Mutating a minibinder against isopentenyl-diphosphate Delta-isomerase

The target is isopentenyl-diphosphate Delta-isomerase: MIEEVVLLDVQNQPAGTMDKALVHTEHTPLHLAFSCYIRNERGDILLTRRALSKVAWPGVWTNSVCGHPLPGESLQAAVSRRSQYELGLPVENITSLIGEFQYYATDASGIVENEFCPIFAAFTRQPPAPRGSEVMDFQWVKPEDLLSSVRTTPWAFSPWMVLQLGQITQKNLSLLG

The starting binder is a 75-residue minibinder: MKKYFSPNEEDLKNFKKYLKQMVEEFKKELDSDDKELIKKYARQIVANFYFIFGLDDKEELEEMVEEVAEEVLKQ

Modelled complex:
């Protein structure tokens, strides 16, 4: 099955779809995504490291799960689907942390990421079982240690996580929901 | 584009150490001496540093990528 992403207009409303394999170019159109920070029973946050086989940002440490909703799929359904697919994690208590986060970046090769990316928190009772084609490593991290690391060595993490955690901090929000 | 930090000499030194360590890991995981593949991964890491600090000198970025790839492949 060809996975599609939802394209967005200037008002962030659905404006068509595109094959996910084709969306990232030097002229990537605005499309819908999400990011999610998954916590466990101890209140630690799951960090993941993108597999080296990933097209975008291979090998980079980042939030628990990111993804692209399918056409017609709710954001919460997409969070659940990708958490299960990438990490083998059933999640509950999916709550919005920031509803209107936009992210635009150009890598050194000129490839563009251009997303409207609501940010969620979620909870799991299970240990991760990562899918090796998506996630090559993971670590449970105390929220205060995560925020400290991003502040002191931001280059070690995905740029969207650095920006997202910056906004979460600025707004005095809690990753624990 | 918003940036979190203004870089200093210590940031650059720490980043170059980090960059070398990550490129060595990529080479090992890929089991490859393909210089252009190694540079592809190095470029992503340098691009993250450039993005975070709001830097845009493409020539300096490429010089850093070339330097680390040559250093790691000579080991």
């Amino acid at each position: 099955m060809i996975e599609e992403v939802v394209l967005l207009d200037v008002q962030n409303q659905p404006a068509g779809t595109m094959d996910k394999a084709l969306v990232h170019t030097e002229h990537t159109p605005l499309h819908l995504a999400f990011s999610c920070y998954i916590r466990n029973e101890r209140g630690d946050i799951l960090l993941t490291r993108r597999a080296l086989s990933k097209v975008a940002w291979p090998g980079v440490w980042t939030n628990s799960v990111c993804g692209h909703p399918l056409p017609g799929e709710s954001l919460q359904a997409a969070v659940s689907r990708r958490s299960q697919y990438e990490l083998g994690l059933p999640v509950e208590n999916i709550t919005s942390l920031i509803g209107e986060f936009q992210y635009y970046a150009t890598d050194a090769s000129g490839i563009v990421e251009n997303e409207f990316c609501p940010i969620f928190a979620a909870f799991t009772r299970q240990p991760p079982a990562p899918r090796g084609s998506e996630v090559m490593d993971f670590q449970w991290v105390k929220p205060e240690d995560l925020l400290s690391s991003v502040r002191t060595t931001p280059w070690a993490f995905s740029p969207w996580m650095v920006l997202q955690l910056g906004q979460i901090t600025q707004k005095n929000l809690s990753l624990l929901g | 584009m918003k940036k979190y930090f203004s870089p200093n000499e210590e940031d650059l030194k720490n980043f170059k150490k980090y960059l070398k360590q990550m490129v060595e890991e990529f080479k090992k995981e890929l089991d490859s001496d393909d210089k252009e593949l190694i540079k592809k991964y190095a470029r992503q890491i340098v691009a993250n540093f450039y993005f975070i600090f709001g830097l845009d000198d493409k020539e300096e970025l490429e010089e850093m990528v070339e330097e680390v790839a040559e250093e790691v492949l000579k080991q």

All structures and binding effects here are computed, and none has been measured in a lab.

1. Asn48Leu changes a residue on binder helix 2 that hydrogen bonds to target Trp57 and rests against target Pro159. The mutation is predicted to be deleterious, so the starting design remains the current lead. The variant has no reliable placement on the target. Leucine is similar in size to asparagine but lacks its amide, which suggests that hydrogen bonding matters here.

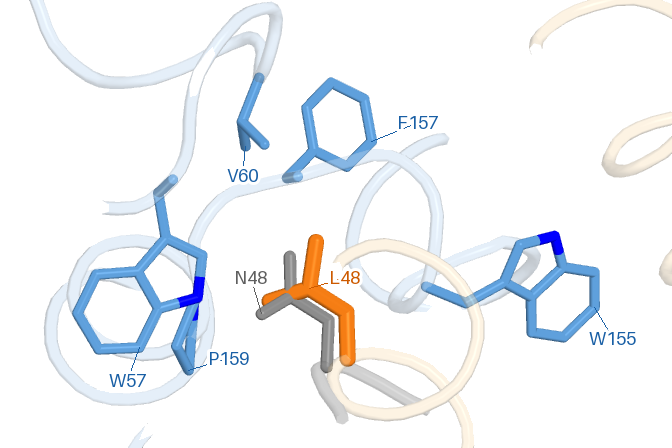
Asn48Leu, with the old side chain in gray, the new one in orange, and target residues including Trp57 and Pro159 in blue. In every panel, a dashed line is a polar contact in that particular model; the text counts only contacts that most of the models share.

2. Leu30Met/Ala47His alters binder Leu30 on helix 1, which has no steady target contact, and Ala47 on helix 2, which only grazes target Ala108. The modelled interaction gets much stronger, and this becomes the current lead. His47 hydrogen bonds to the backbone of target Thr106 and lies against Asp107 and Ala108, while Met30 just brushes target Leu52. Histidine plausibly reaches a surface that alanine cannot, though neither mutation is tested alone.

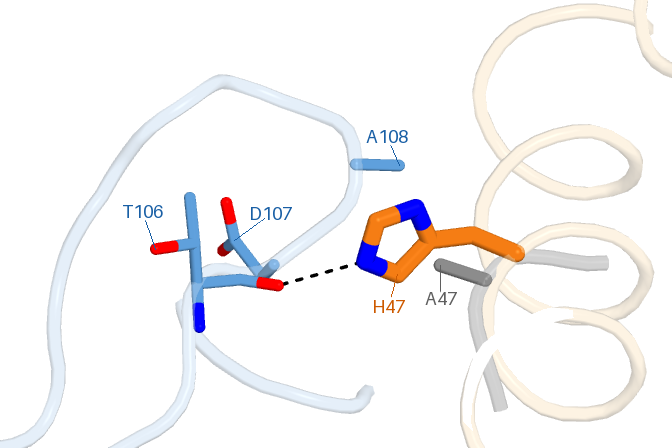
Ala47His beside target Thr106, Asp107 and Ala108.

3. Glu25Asp/Lys40Glu shortens binder Glu25, the helix 1 salt bridge partner of target Arg49, and reverses the charge of Lys40, which has no steady contact. The pair is predicted to be strongly deleterious and is dropped. Neither new residue holds a target contact. Aspartate keeps the charge but probably lacks the reach for Arg49, and the reversal at position 40 may add to the cost.

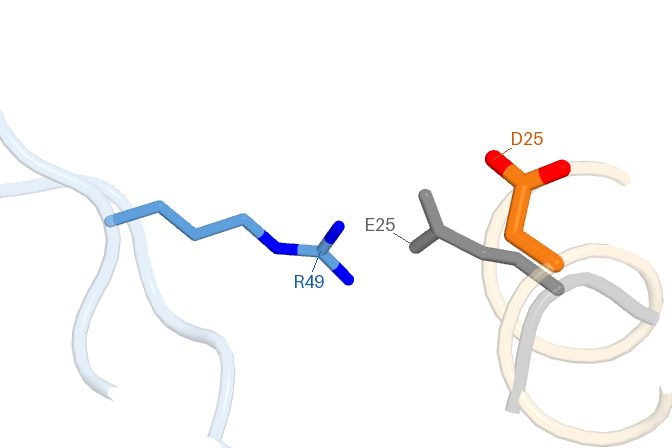
Glu25Asp with target Arg49.

4. Glu25Ala/Phe26Gln replaces that same partner of target Arg49 and its binder neighbour, a ring that sits by target Leu52. The modelled interaction gets much weaker, and the current lead stays. No dependable bound structure emerges. Losing a charge pair and a nonpolar surface together is a likely cause, but their shares cannot be separated.

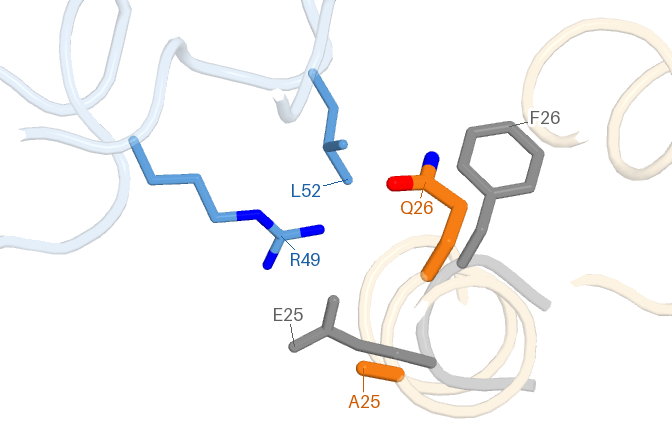
Glu25Ala/Phe26Gln with target Arg49 and Leu52.

5. Tyr41Phe removes the hydroxyl from a helix 2 residue that hydrogen bonds to target Arg49 and leans on target Leu52 and Pro58. This step is predicted to be beneficial and is carried forward. Phe41 keeps both nonpolar contacts, and binder Met22 now meets target Gly59. The hydrogen bond appears dispensable, perhaps because a plain ring lets this region settle more closely.

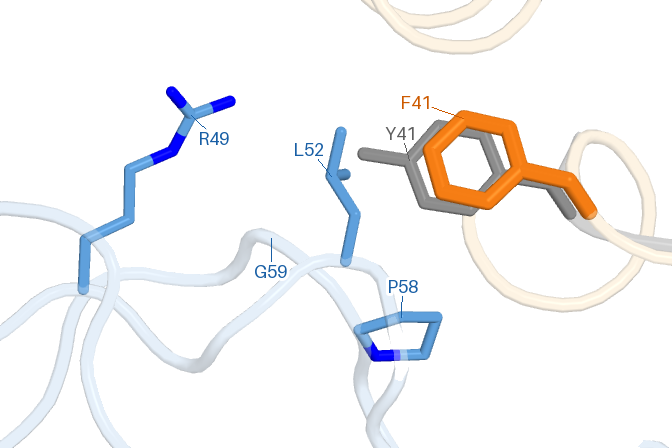
Tyr41Phe among target Arg49, Leu52, Pro58 and Gly59.

6. Tyr18Trp enlarges a helix 1 aromatic that lies against target Trp155 and Ala156. The predicted effect is neutral, so the current lead keeps tyrosine. Trp18 touches the same two residues, and binder Glu25 picks up a contact with target Leu52. Either ring seems able to cover this patch.

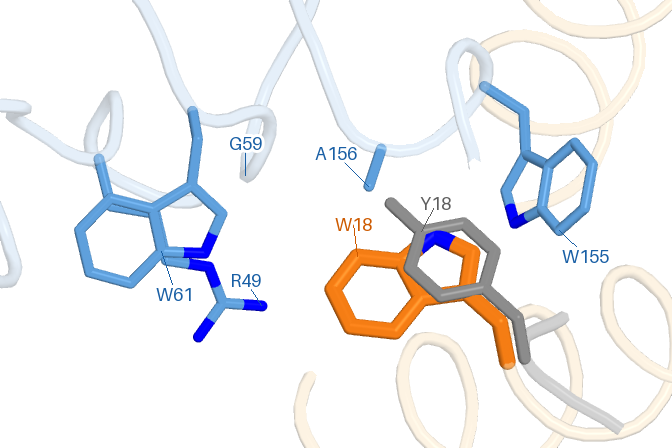
Tyr18Trp with target Arg49, Gly59, Trp61, Trp155 and Ala156.

7. Tyr18Trp/Phe26Tyr/Ala69Val combines the same swap beside target Trp155 and Ala156 with changes at binder Phe26, which only skims target Leu52, and Ala69 on helix 3, which has no steady contact. The modelled interaction gets stronger, and all three mutations join the current lead. Their own contacts stay as before, but binder Glu25 gains target Leu52, and binder Gln44 gains a hydrogen bond to target Asp107. Since Tyr18Trp alone is neutral, the gain presumably needs at least one of the others, though their direct contacts do not explain it.

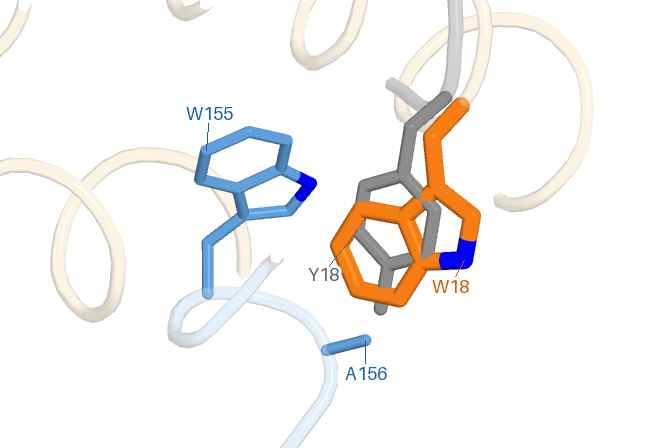
Tyr18Trp next to target Trp155 and Ala156.

8. Met22Gln/Gln44Asn changes binder Met22, which touches target Gly59 from helix 1, and Gln44 on helix 2, which contacts target Pro58, Asp107 and Ala108 and hydrogen bonds to Asp107. The prediction is strongly deleterious, and neither is kept. Gln22 hydrogen bonds to target Arg49, but Asn44 hardly reaches Pro58 and Ala108. Binder Glu25, Asn48 and Ile52 also lose packing against target Leu52, Trp57 and Val162, respectively. The shorter amide may fail to span its site, although added polarity at position 22 could also disturb the fit.

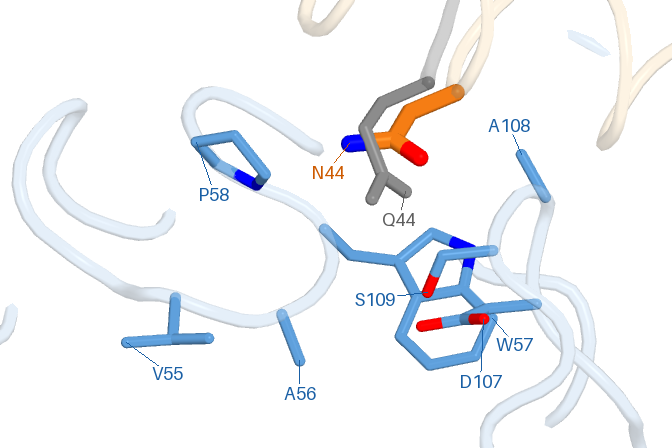
Gln44Asn with target residues including Pro58, Asp107 and Ala108.

9. Glu29Asp/Phe53Leu trims binder Glu29, a helix 1 contact of target Leu52, and Phe53, a helix 2 contact of target Trp155. A much weaker modelled interaction leaves the current lead in place. The variant's position on the target is uncertain. Both replacements are smaller and may fall short of their partners, with leucine also giving up an aromatic ring beside the tryptophan.

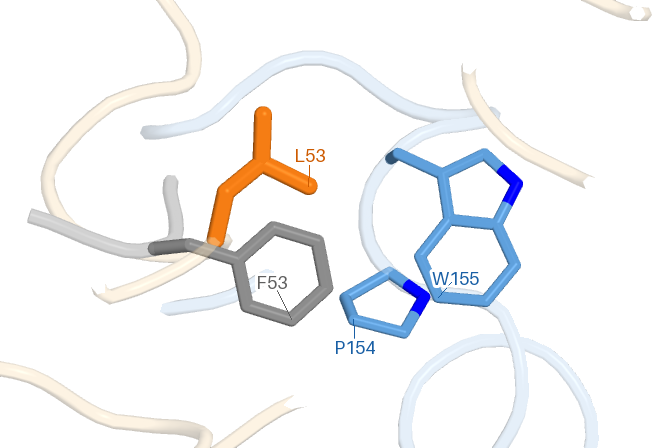
Phe53Leu near target Pro154 and Trp155.

10. Asp11Met/Phe51Thr swaps binder Asp11, on helix 1 against target Trp155, and Phe51, on helix 2 against target Ala105 and Pro159. This step is predicted to be deleterious and is set aside. Met11 still touches Trp155, whereas Thr51 keeps only Pro159. Binder Gln44 shifts its hydrogen bond from target Asp107 to the backbone of target Val55. Threonine is probably too small to cover the ring's site, though Met11 may contribute.

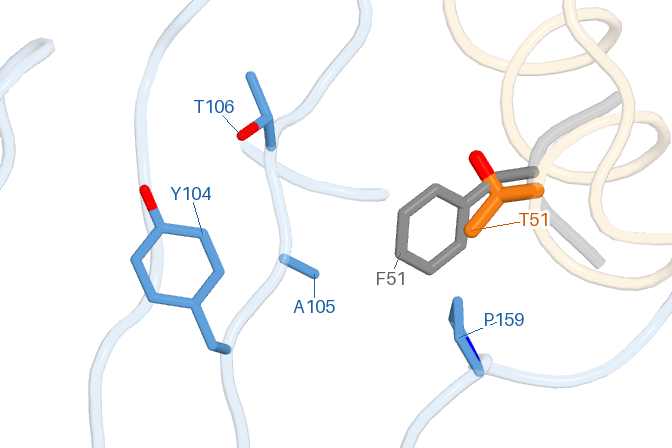
Phe51Thr with target Tyr104, Ala105, Thr106 and Pro159.

11. Asn14Asp/Lys28Glu/Ile52Leu involves three binder residues: Asn14 touches target Trp155, Lys28 has no steady contact, and Ile52 on helix 2 nestles among target Pro154, Pro159 and Val162. The modelled interaction weakens sharply, so the set is dropped. Each position keeps its previous contacts. Elsewhere, binder Met22, Glu25 and Gln44 lose packing with target Gly59, Leu52 and Pro58, respectively, although Gln44 gains a hydrogen bond to the target Ala108 backbone. Extra negative charge on helix 1, or different branching at binder position 52, may shift the whole binder.

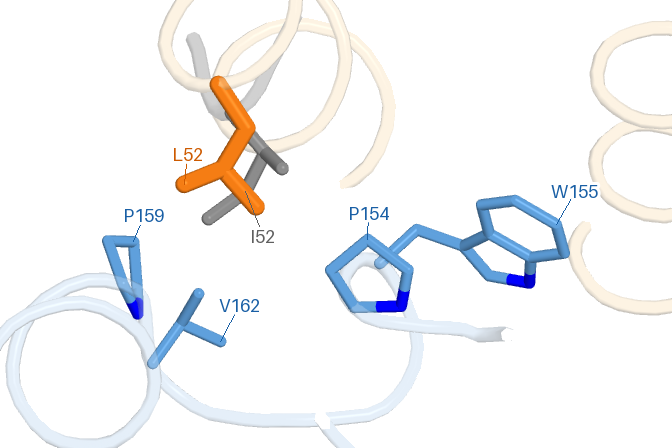
Ile52Leu among target Pro154, Trp155, Pro159 and Val162.

12. Phe15Trp/Trp18Glu changes two helix 1 rings that contact target Trp155, with Trp18 also covering target Ala156. The pair is predicted to be strongly deleterious and is not retained. No convincing bound arrangement is found. Glutamate puts a charge on a largely nonpolar patch, and the bulkier ring at position 15 might crowd it, so either could be responsible.

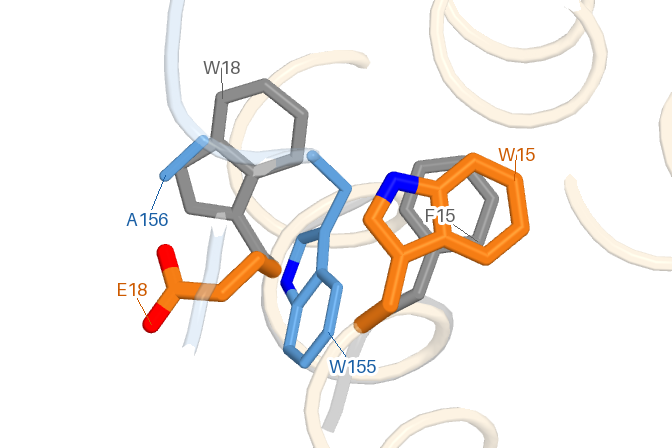
Phe15Trp/Trp18Glu beside target Trp155 and Ala156.

13. Glu25Trp/Met30Trp/Phe51Gln replaces binder Glu25, which pairs with target Arg49, Met30, which like Glu25 now rests on target Leu52, and Phe51, which covers target Ala105 and Pro159. The modelled interaction gets far weaker, and the current lead is unchanged. This variant cannot be placed with confidence. Possible causes include the missing salt bridge, two bulky rings crowding Leu52, and a polar amide in a nonpolar site.

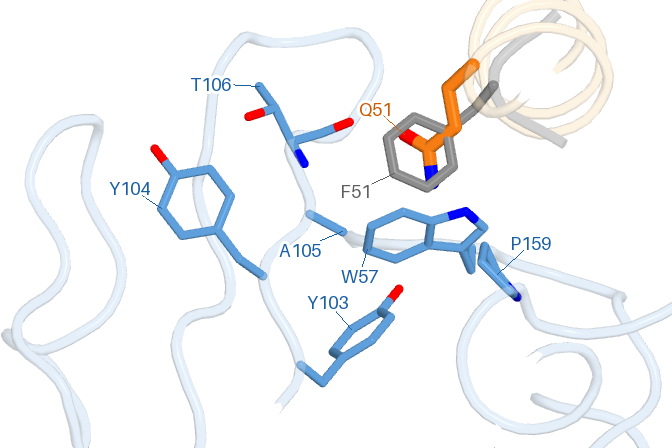
Phe51Gln, overlaid on the earlier design's pose, with target residues including Tyr103, Ala105 and Pro159.

14. Gln44Ile changes only the binder glutamine that spans target Pro58, Asp107 and Ala108 and hydrogen bonds to Asp107. It is predicted to be strongly deleterious, so glutamine stays. Ile44 retains just Pro58. Binder Ile52 loses target Val162, while binder Met1 gains target Pro159. Together with step 8, this suggests that bridging these two target loops takes both length and a polar tip.

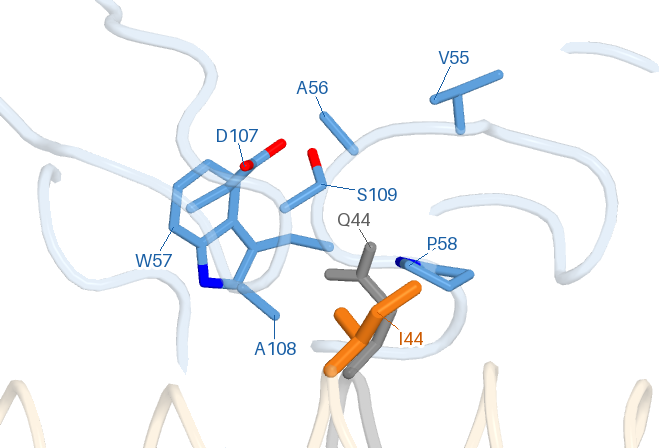
Gln44Ile with target Val55 through Pro58 and Asp107 through Ser109.

15. Ile52Glu puts an acid in place of the binder side chain lying among target Pro154, Pro159 and Val162. The result is a much weaker modelled interaction, and the mutation is dropped. Glu52 only grazes Pro159, and binder Gln44 loses its hydrogen bond to target Asp107 and its contact with Ala108. These proline and valine side chains offer a carboxylate no partner, so burying it there is probably costly.

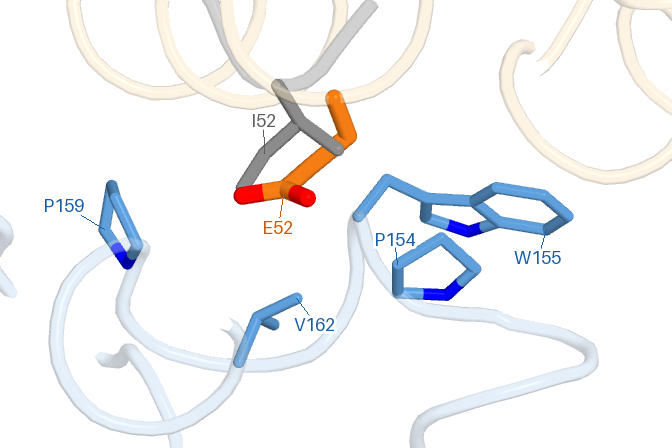
Ile52Glu with target Pro154, Trp155, Pro159 and Val162.

16. Phe41Leu/Phe53Met exchanges two helix 2 rings, the first against target Leu52 and Pro58, the second against target Trp155. This step is predicted to be strongly deleterious, and the current lead holds. Leu41 keeps only Pro58, while Met53 still meets Trp155. Binder Asp11 loses target Trp155, and binder Gln44 trades its Pro58 contact and Asp107 hydrogen bond for a bond to the target Ala108 backbone. Both replacements are hydrophobic, so ring size or shape likely matters at one or both sites.

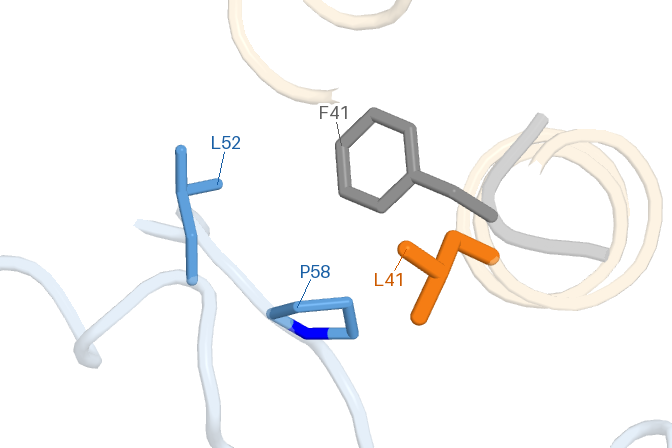
Phe41Leu beside target Leu52 and Pro58.

The best design overall comes from step 7. It carries Tyr18Trp/Phe26Tyr/Leu30Met/Tyr41Phe/Ala47His/Ala69Val, its interface is confidently predicted, and its modelled interaction is much stronger than that of the starting design.

Its sequence is: MKKYFSPNEEDLKNFKKWLKQMVEEYKKEMDSDDKELIKKFARQIVHNFYFIFGLDDKEELEEMVEEVVEEVLKQ

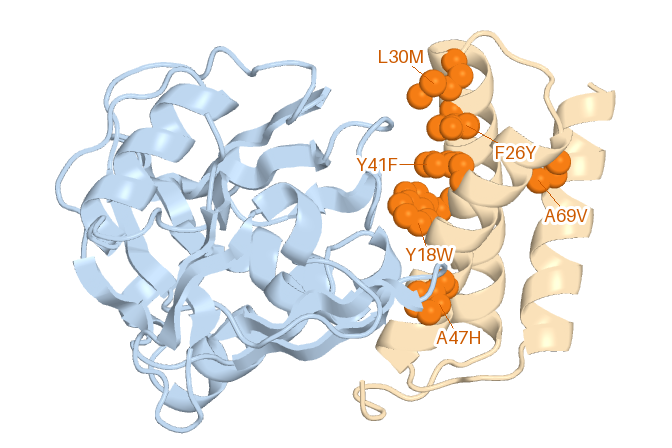
The final complex, with the target in pale blue, the binder in pale orange, and side chains that differ from the start as orange spheres.

The predictions favor a binder that presents two helices to this target. Aromatic side chains at binder positions 15, 18, 49 and 53 gather around target Trp155, with either tyrosine or tryptophan suiting position 18. Binder Phe51 and Ile52 cover the nonpolar surface around target Pro159, and phenylalanine is preferred to tyrosine at position 41, against target Leu52 and Pro58.

The favored polar residues appear to depend on reach as well as chemistry. Binder Glu25 pairs with target Arg49, while binder Gln44, His47 and Asn48 hydrogen bond to target Asp107, the Thr106 backbone and Trp57, respectively. Asn48 also bonds to the target backbone at Trp155 and Phe157.

Single mutations argue most clearly against an acid at binder position 52 and against aliphatic replacements for Gln44 or Asn48. With less certainty, since those mutations come in groups, the predictions also disfavor shortening binder Glu25, Glu29 or Gln44 and replacing the interface rings with smaller or charged side chains.